# Nanobody mutations at the surface of a Paenibacillus DUF3221 protein

The surface covered by the binder consisted mainly of loops and strands, with a mixture of hydrophobic and charged side chains. It belonged to a DUF3221 domain-containing protein from Paenibacillus, and the binder was a 113-residue nanobody. All structures and binding effects were computed and would need experiments to confirm them.

Target sequence: MNKKIFKRGTAMHYQKVMLCILISMFIVAGCSNKDKKEEYPVYEGTVVYKTDQSDMYKLFVLQNISEEDLKKGNLEYFVKLAQDQPEASFYLVEKETYESIEVGQKVKITSGLDQLESFPPIRFVKRIEKIN

Starting nanobody: EVQLVESGGGVVQPGGSLRLSCVASRITVSTHLWAWYRQTPGNQRDWLATILRSGSKIYADSVKGRFTVSRDNAKNTVYLQMNSLRPEDTALYYCRDIDDSYWGQGTLVTVSS

The two are predicted to dock like this:
């Protein structure tokens, strides 16, 4: 029943493989882009500040913060600490996520590939998880 | 393959309006974050507006109150309504999938008397 598919499948596979190889050797854009694996950046840290200015719900996350500094700090202080933490960032989140996460929470954030250029930057969240 | 196709650019007088469209293929508009950018010659691309998955919208200060981002999930299309256009809005306008960092090819807006 599948004699044609079996033989045709082998020949077609060889033809498709040969064509893809030739395209890769000759023109990079087609084959080199075909299987873009979604490798999104992942960041871990502590939420030190929350703001909902202009319906922009943002979490400020630092990678290095002591419990003492977390309790005593204000936004200006945390922005100063961010100058020495290259991964420090604001994260734009939906309102429900914003309301579910408190200052002091450790988080693991999967970010989109783009960000708003500011200091600290504003990253867009694909996924956020509470961690210990 | 993913394609983002912008359209709706053109020449308009100061104070005029244009609506830009971005039609997406092989990506579902409702499940991604979308933004509009613009670029003038010799400069980096400037972020203008983002529409979130919830439908919430955020804008750069330079366009707030004049530009409106929106989407039509049934048409798999993102829009930028531009009102009260000024000569400094002359640029190549791009839509972008924020999650996967895809760009469209751009549509030119010229604001000129």

Numbering runs sequentially along each chain, without an antibody scheme, and residues belong to the binder unless marked as the target's. Each mutant was built on, and compared with, the best design so far, called the working design. The starting nanobody could not be placed reliably on the target.

## 1. L52M and D99L

According to the prediction, L52M with D99L made the binder better at holding the target. A defined pose emerged, with M52 in CDR2 resting on target V93 and E94. In CDR3, L99 lay against target K126 and formed a main-chain hydrogen bond with target L113. Either mutation could have been responsible, and both were kept.

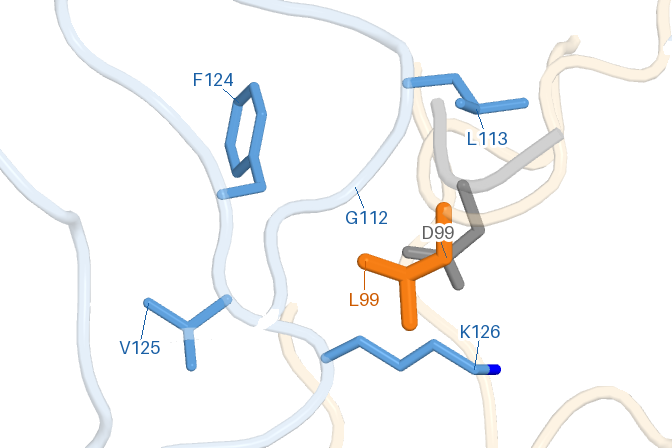
D99L near target L113, F124 and K126, with the old side chain gray, the new one orange and target residues blue. These views use one predicted model apiece and draw its polar contacts as dashes; the discussion ignores those that don't recur across predictions.

## 2. K57T and I98A

In the K57T/I98A mutant, the modelled bond with the target was about as strong as in the working design. Position 57 in CDR2 made no lasting contact with either side chain. A98 in CDR3 retained the isoleucine's main-chain hydrogen bond to target D114 and its contact with target F124, but no longer pressed against D114. The pose shifted and M52 reached target L92. Neither mutation was retained.

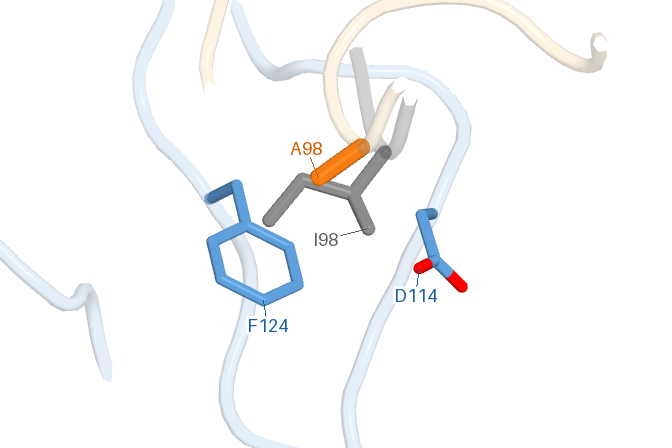
I98A beside target D114 and F124, with the old binder laid onto the new pose.

## 3. I98A and S101G

For the complex, I98A with S101G was predicted to be strongly affinity-enhancing. The pose shifted, yet A98 preserved the isoleucine's contacts with target D114 and F124. G101 only grazed target L113, which the serine had leaned on. Smaller side chains may have let CDR3 settle more comfortably, although the previous mutant suggested that I98A did not guarantee a gain. Both were carried forward.

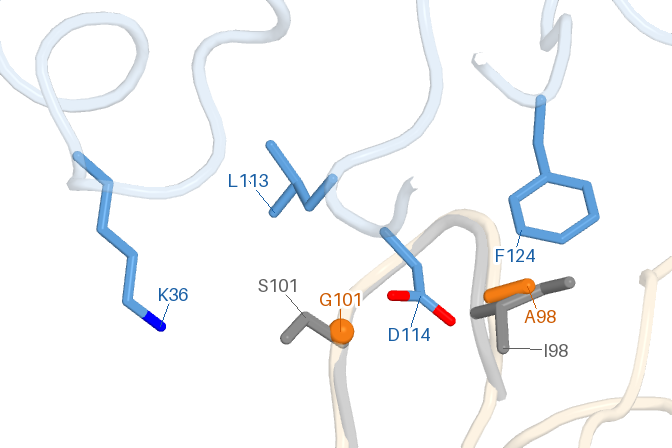
I98A and S101G with target L113, D114 and F124.

## 4. I58K and L99M

Here I58K with L99M sharply lowered predicted binding, and no reliable pose remained. I58 in CDR2 had rested on target M56 and L92, a hydrophobic patch likely to suit a charged lysine poorly. L99 had held target L113 and K126, and its replacement may also have contributed. The pair was discarded.

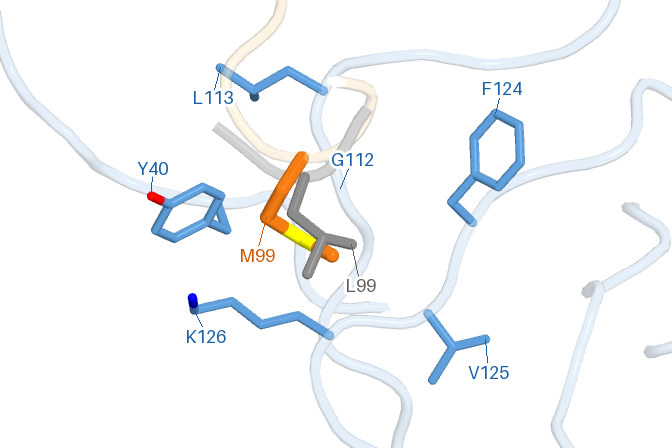
L99M near target L113, F124 and K126.

## 5. R96Y and L99Y

The prediction had R96Y with L99Y making the binder much worse at holding the target, again without a dependable pose. Tyrosine could not reproduce the salt bridge from R96 in CDR3 to target D114, and a ring at 99 may have crowded the main-chain pairing with target L113. Neither was kept.

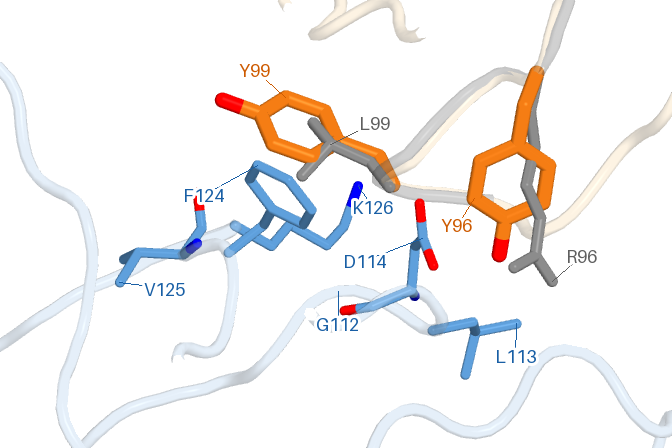
L99Y and R96Y near target L113, D114 and K126, with the mutant laid onto the earlier design's pose.

## 6. R53N and R96S

In the R53N/R96S mutant, the computed bond was weaker than in the working design. R53 in CDR2 had brushed target E94, V125 and K126, whereas asparagine brushed only E94. S96 hydrogen-bonded to target D114, but the lost charge pairing plausibly cost more. As the pose moved, T50 left target F124 and I58 met target D55. The working design stood.

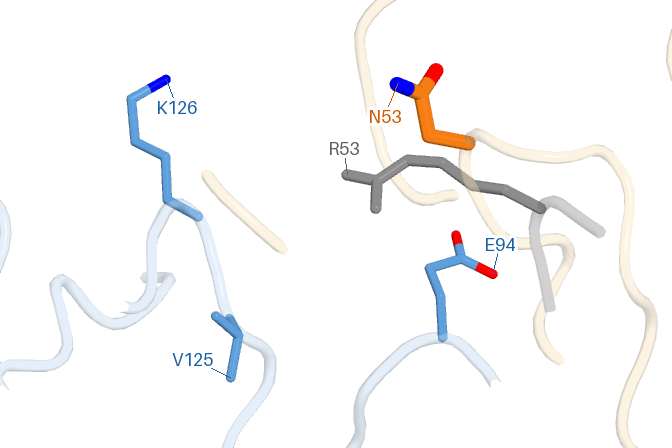
R53N near target E94, V125 and K126.

## 7. M52Y and A98Y

M52Y with A98Y was predicted to be strongly affinity-reducing, and the binder could no longer be placed with confidence. M52 had fitted against target L92 and E94, and A98 against target D114 and F124. A bulky ring probably exceeded the room at one or both sites. Both were dropped.

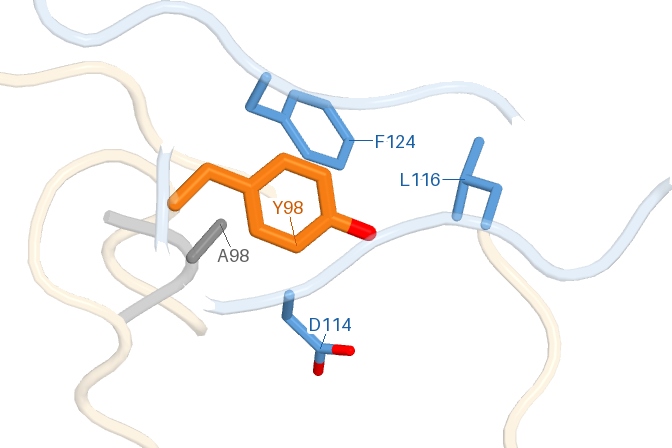
A98Y beside target D114, L116 and F124.

## 8. L33I

Here L33I raised predicted binding. Both side chains at this CDR1 position lay against target F124, but R53 gained a hydrogen bond to the backbone of target V125, and D100 gained a salt bridge with target K126. Branching closer to the backbone may have adjusted the fit enough to help these other loops. I33 joined the working design.

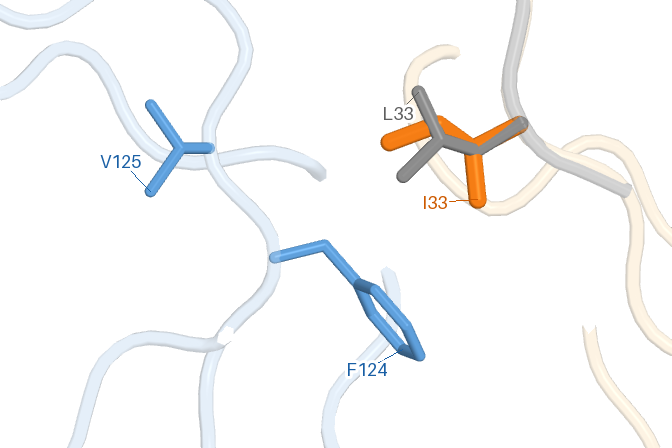
L33I beside target F124 and V125, with the old binder laid onto the new pose.

## 9. M52I and R96H

According to the prediction, M52I with R96H left the binder far less able to hold the target. M52 had spanned target L92, V93 and E94, while isoleucine merely skimmed target M56, L92 and F124. H96 still touched target D114 but formed no salt bridge. In the shifted pose, S56 bonded to the backbone of target D55, but R53 and S54 lost hydrogen bonds to target E94, and R53 also released target K126. The pair was discarded.

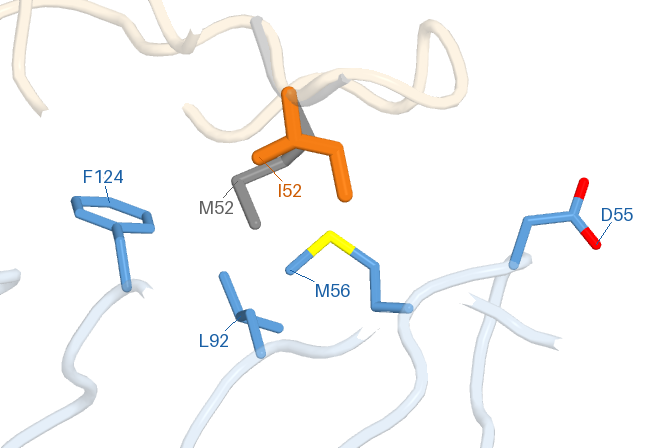
M52I near target M56, L92 and F124, with the old binder laid onto the new pose.

## 10. I33M and I58K

In the I33M/I58K mutant, the modelled bond was much weaker than in the working design. M33 stayed on target F124. K58 kept contact with target M56 but traded target L92 for D55, hydrogen-bonding to its backbone. The R53 bond to target E94 and the D100 salt bridge to target K126 disappeared. Lysine at 58 again accompanied a large loss, though it was never tested alone. Neither mutation was kept.

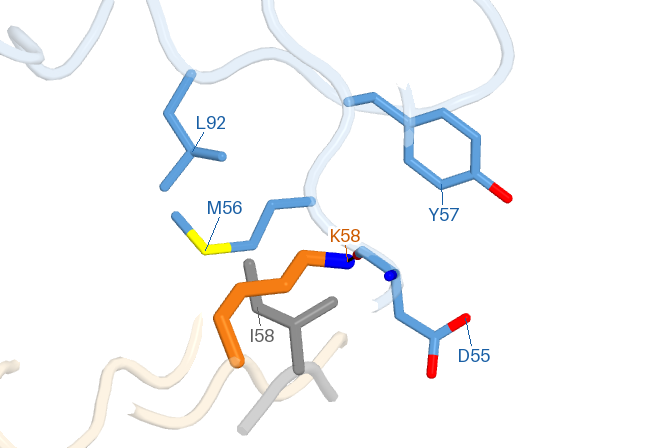
I58K among target D55, M56 and L92.

## 11. D100G

For the complex, D100G was a strongly affinity-reducing change in the model. The CDR3 aspartate had hydrogen-bonded to target Y40 and paired with target K126, and glycine made only glancing contacts. The pose moved, bringing L99 against target G112 and F124 but breaking backbone bonds from R53 to target V125 and K126 and from A98 to target L113. The carboxylate therefore appeared to steady the wider interface, and D100 was retained.

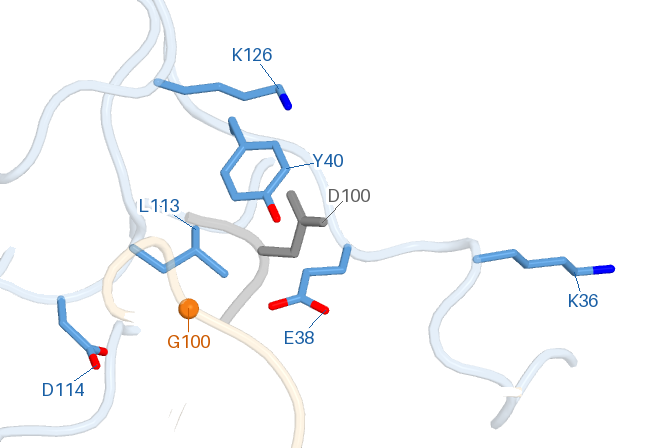
D100G near target E38, Y40 and K126.

## 12. I33N

Here I33N greatly lowered predicted binding. Asparagine scarcely reached target F124 or E94, probably because a small polar amide was a poor partner for the aromatic ring that isoleucine had covered. The binder shifted, M52 slid from target V93 and E94 onto F124, and R53 lost its bond to E94. I33 stayed.

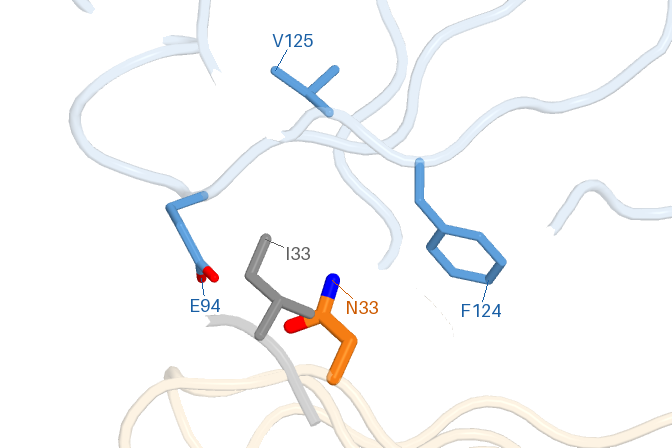
I33N near target E94, F124 and V125.

## 13. K57T and I58T

By the prediction, K57T with I58T improved the binder's hold on the target. T57 lightly touched target D55, where lysine had made no lasting contact. T58 remained on target M56 but gave up target L92. These contacts did not explain the gain. Both mutations were carried forward.

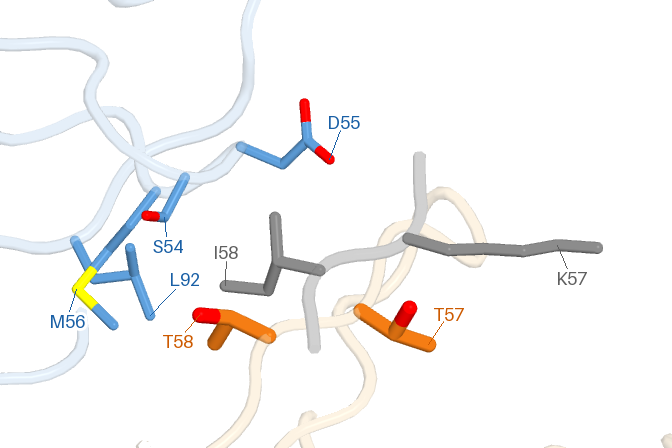
I58T and K57T near target D55, M56 and L92.

## 14. L99G and Y102R

In the L99G/Y102R mutant, the computed bond was far weaker, and no reliable pose was found. Glycine removed the side chain that had lain on target K126 and may have loosened the main chain paired with target L113. Y102 in CDR3 had made no consistent contact, although an effect of the added charge could not be excluded. Both were dropped.

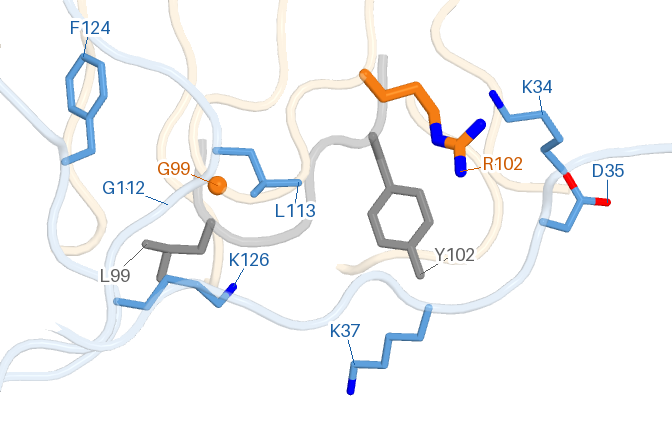
L99G and Y102R near target K37, L113 and K126.

## 15. S54T and G101A

S54T with G101A was predicted to be strongly affinity-reducing. T54 in CDR2 still hydrogen-bonded to target E94 and pressed against it, but lacked the serine's backbone bond. A101 sat more firmly on target L113 than glycine had. W47 reached target M56 and S56 bonded to target E94, yet R53 lost its bond to E94, T58 left M56, and A98 lost its main-chain bond to L113. The added methyl groups may have displaced closely fitted loops, and neither was kept.

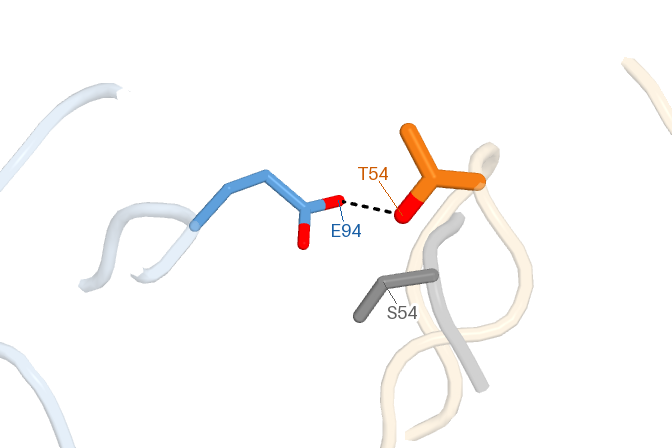
S54T beside target E94.

## 16. T50I and S56R

Here T50I with S56R, both in CDR2, raised predicted binding. Threonine had touched only target F124, whereas I50 also reached target L92 and L116, consistent with better filling of a hydrophobic patch. R56 lay against target Y57, where serine had made no steady contact. W47 also met target M56, and T58 hydrogen-bonded to the backbone of target S54. Both mutations were adopted, with their separate shares unresolved.

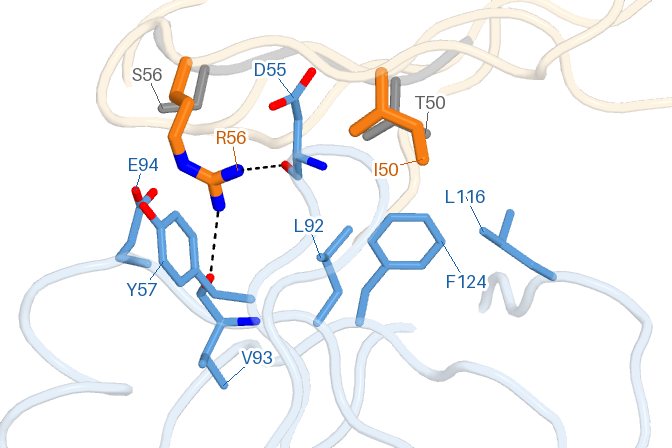
T50I and S56R with target Y57, L92, L116 and F124.

## 17. T58F and L99W

According to the prediction, T58F with L99W made the binder much worse at holding the target. F58 spread over target D55, M56 and L92 but lacked the threonine's hydrogen bond. W99 kept the leucine's contacts and added a bond to the backbone of target V125. The pose shifted, however, and R53 lost its bonds to target V125 and K126, suggesting that the larger rings displaced it. The pair was discarded.

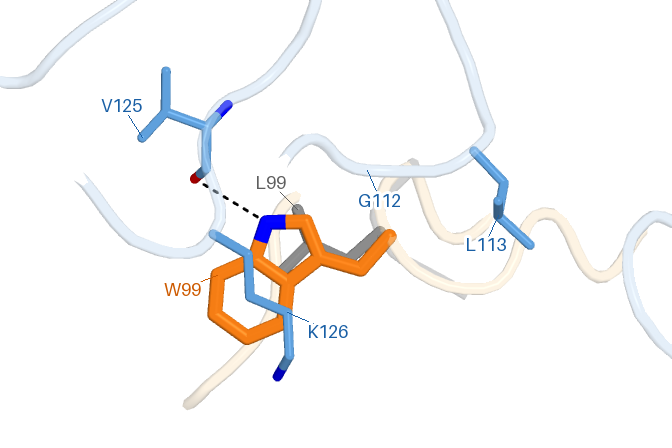
L99W near target L113, V125 and K126, with the old binder laid onto the new pose.

## 18. M52L and T58S

In the M52L/T58S mutant, the modelled bond was about as strong as in the working design. L52 kept target L92 and E94 but not V93. S58 stayed on target M56, and its hydrogen bond moved from the backbone of target S54 to that of D55. These conservative mutations appeared tolerated together, but were not adopted.

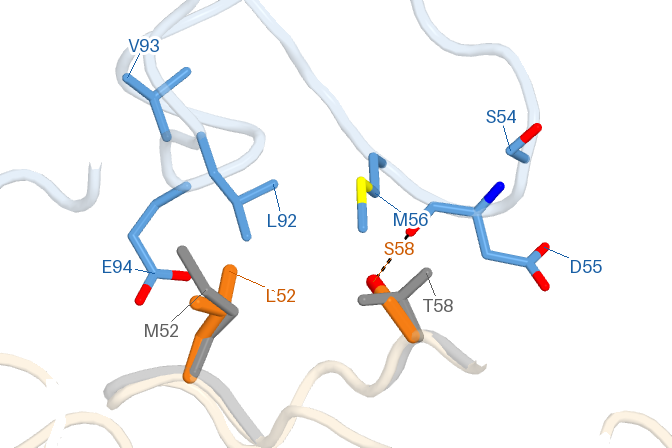
M52L and T58S near target M56, L92 and E94, with the old binder laid onto the new pose.

## The final design and what the target favored

Mutant 16 was the best overall, with a confidently modelled interface and far stronger predicted binding than the start. It carried L33I, T50I, L52M, S56R, K57T, I58T, I98A, D99L and S101G.

Final nanobody: EVQLVESGGGVVQPGGSLRLSCVASRITVSTHIWAWYRQTPGNQRDWLAIIMRSGRTTYADSVKGRFTVSRDNAKNTVYLQMNSLRPEDTALYYCRDALDGYWGQGTLVTVSS

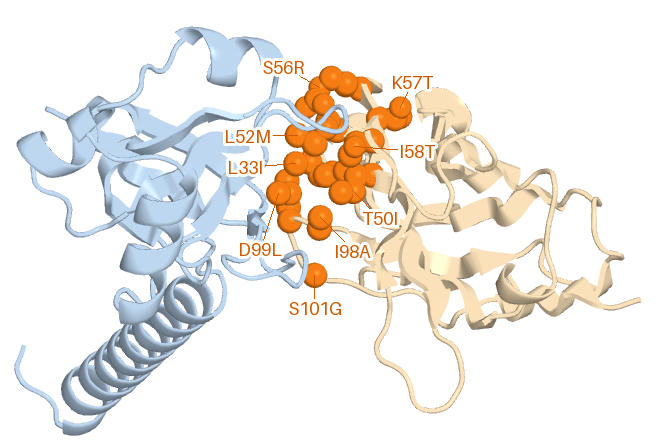
The final complex, with the target pale blue, the binder pale orange and side chains that differ from the start as orange spheres.

The predictions favored hydrophobic cover for target F124, L92, L116 and M56, supplied by I33, I50, framework W47, and methionine or possibly leucine at 52. Beside this patch they favored a small hydroxyl-bearing residue at 58, with R56 against target Y57.

Polar contacts surrounded that core. R96 and framework Y37 held target D114, R53 and S54 held target E94, R53 also bound the backbone of target V125 and K126, and D100 bonded to target Y40. A98 and L99 paired with the target's main chain at L113 and D114, with glycine nearby at 101.

The clearest changes to avoid, each tested alone, were asparagine at 33 and glycine at 100. Paired mutations also argued against losing R96, replacing L99, placing lysine at 58, enlarging 54 or 101, and putting aromatic rings at 52, 58 or 98. New contacts did not compensate in the models when the existing backbone hydrogen bonds were broken.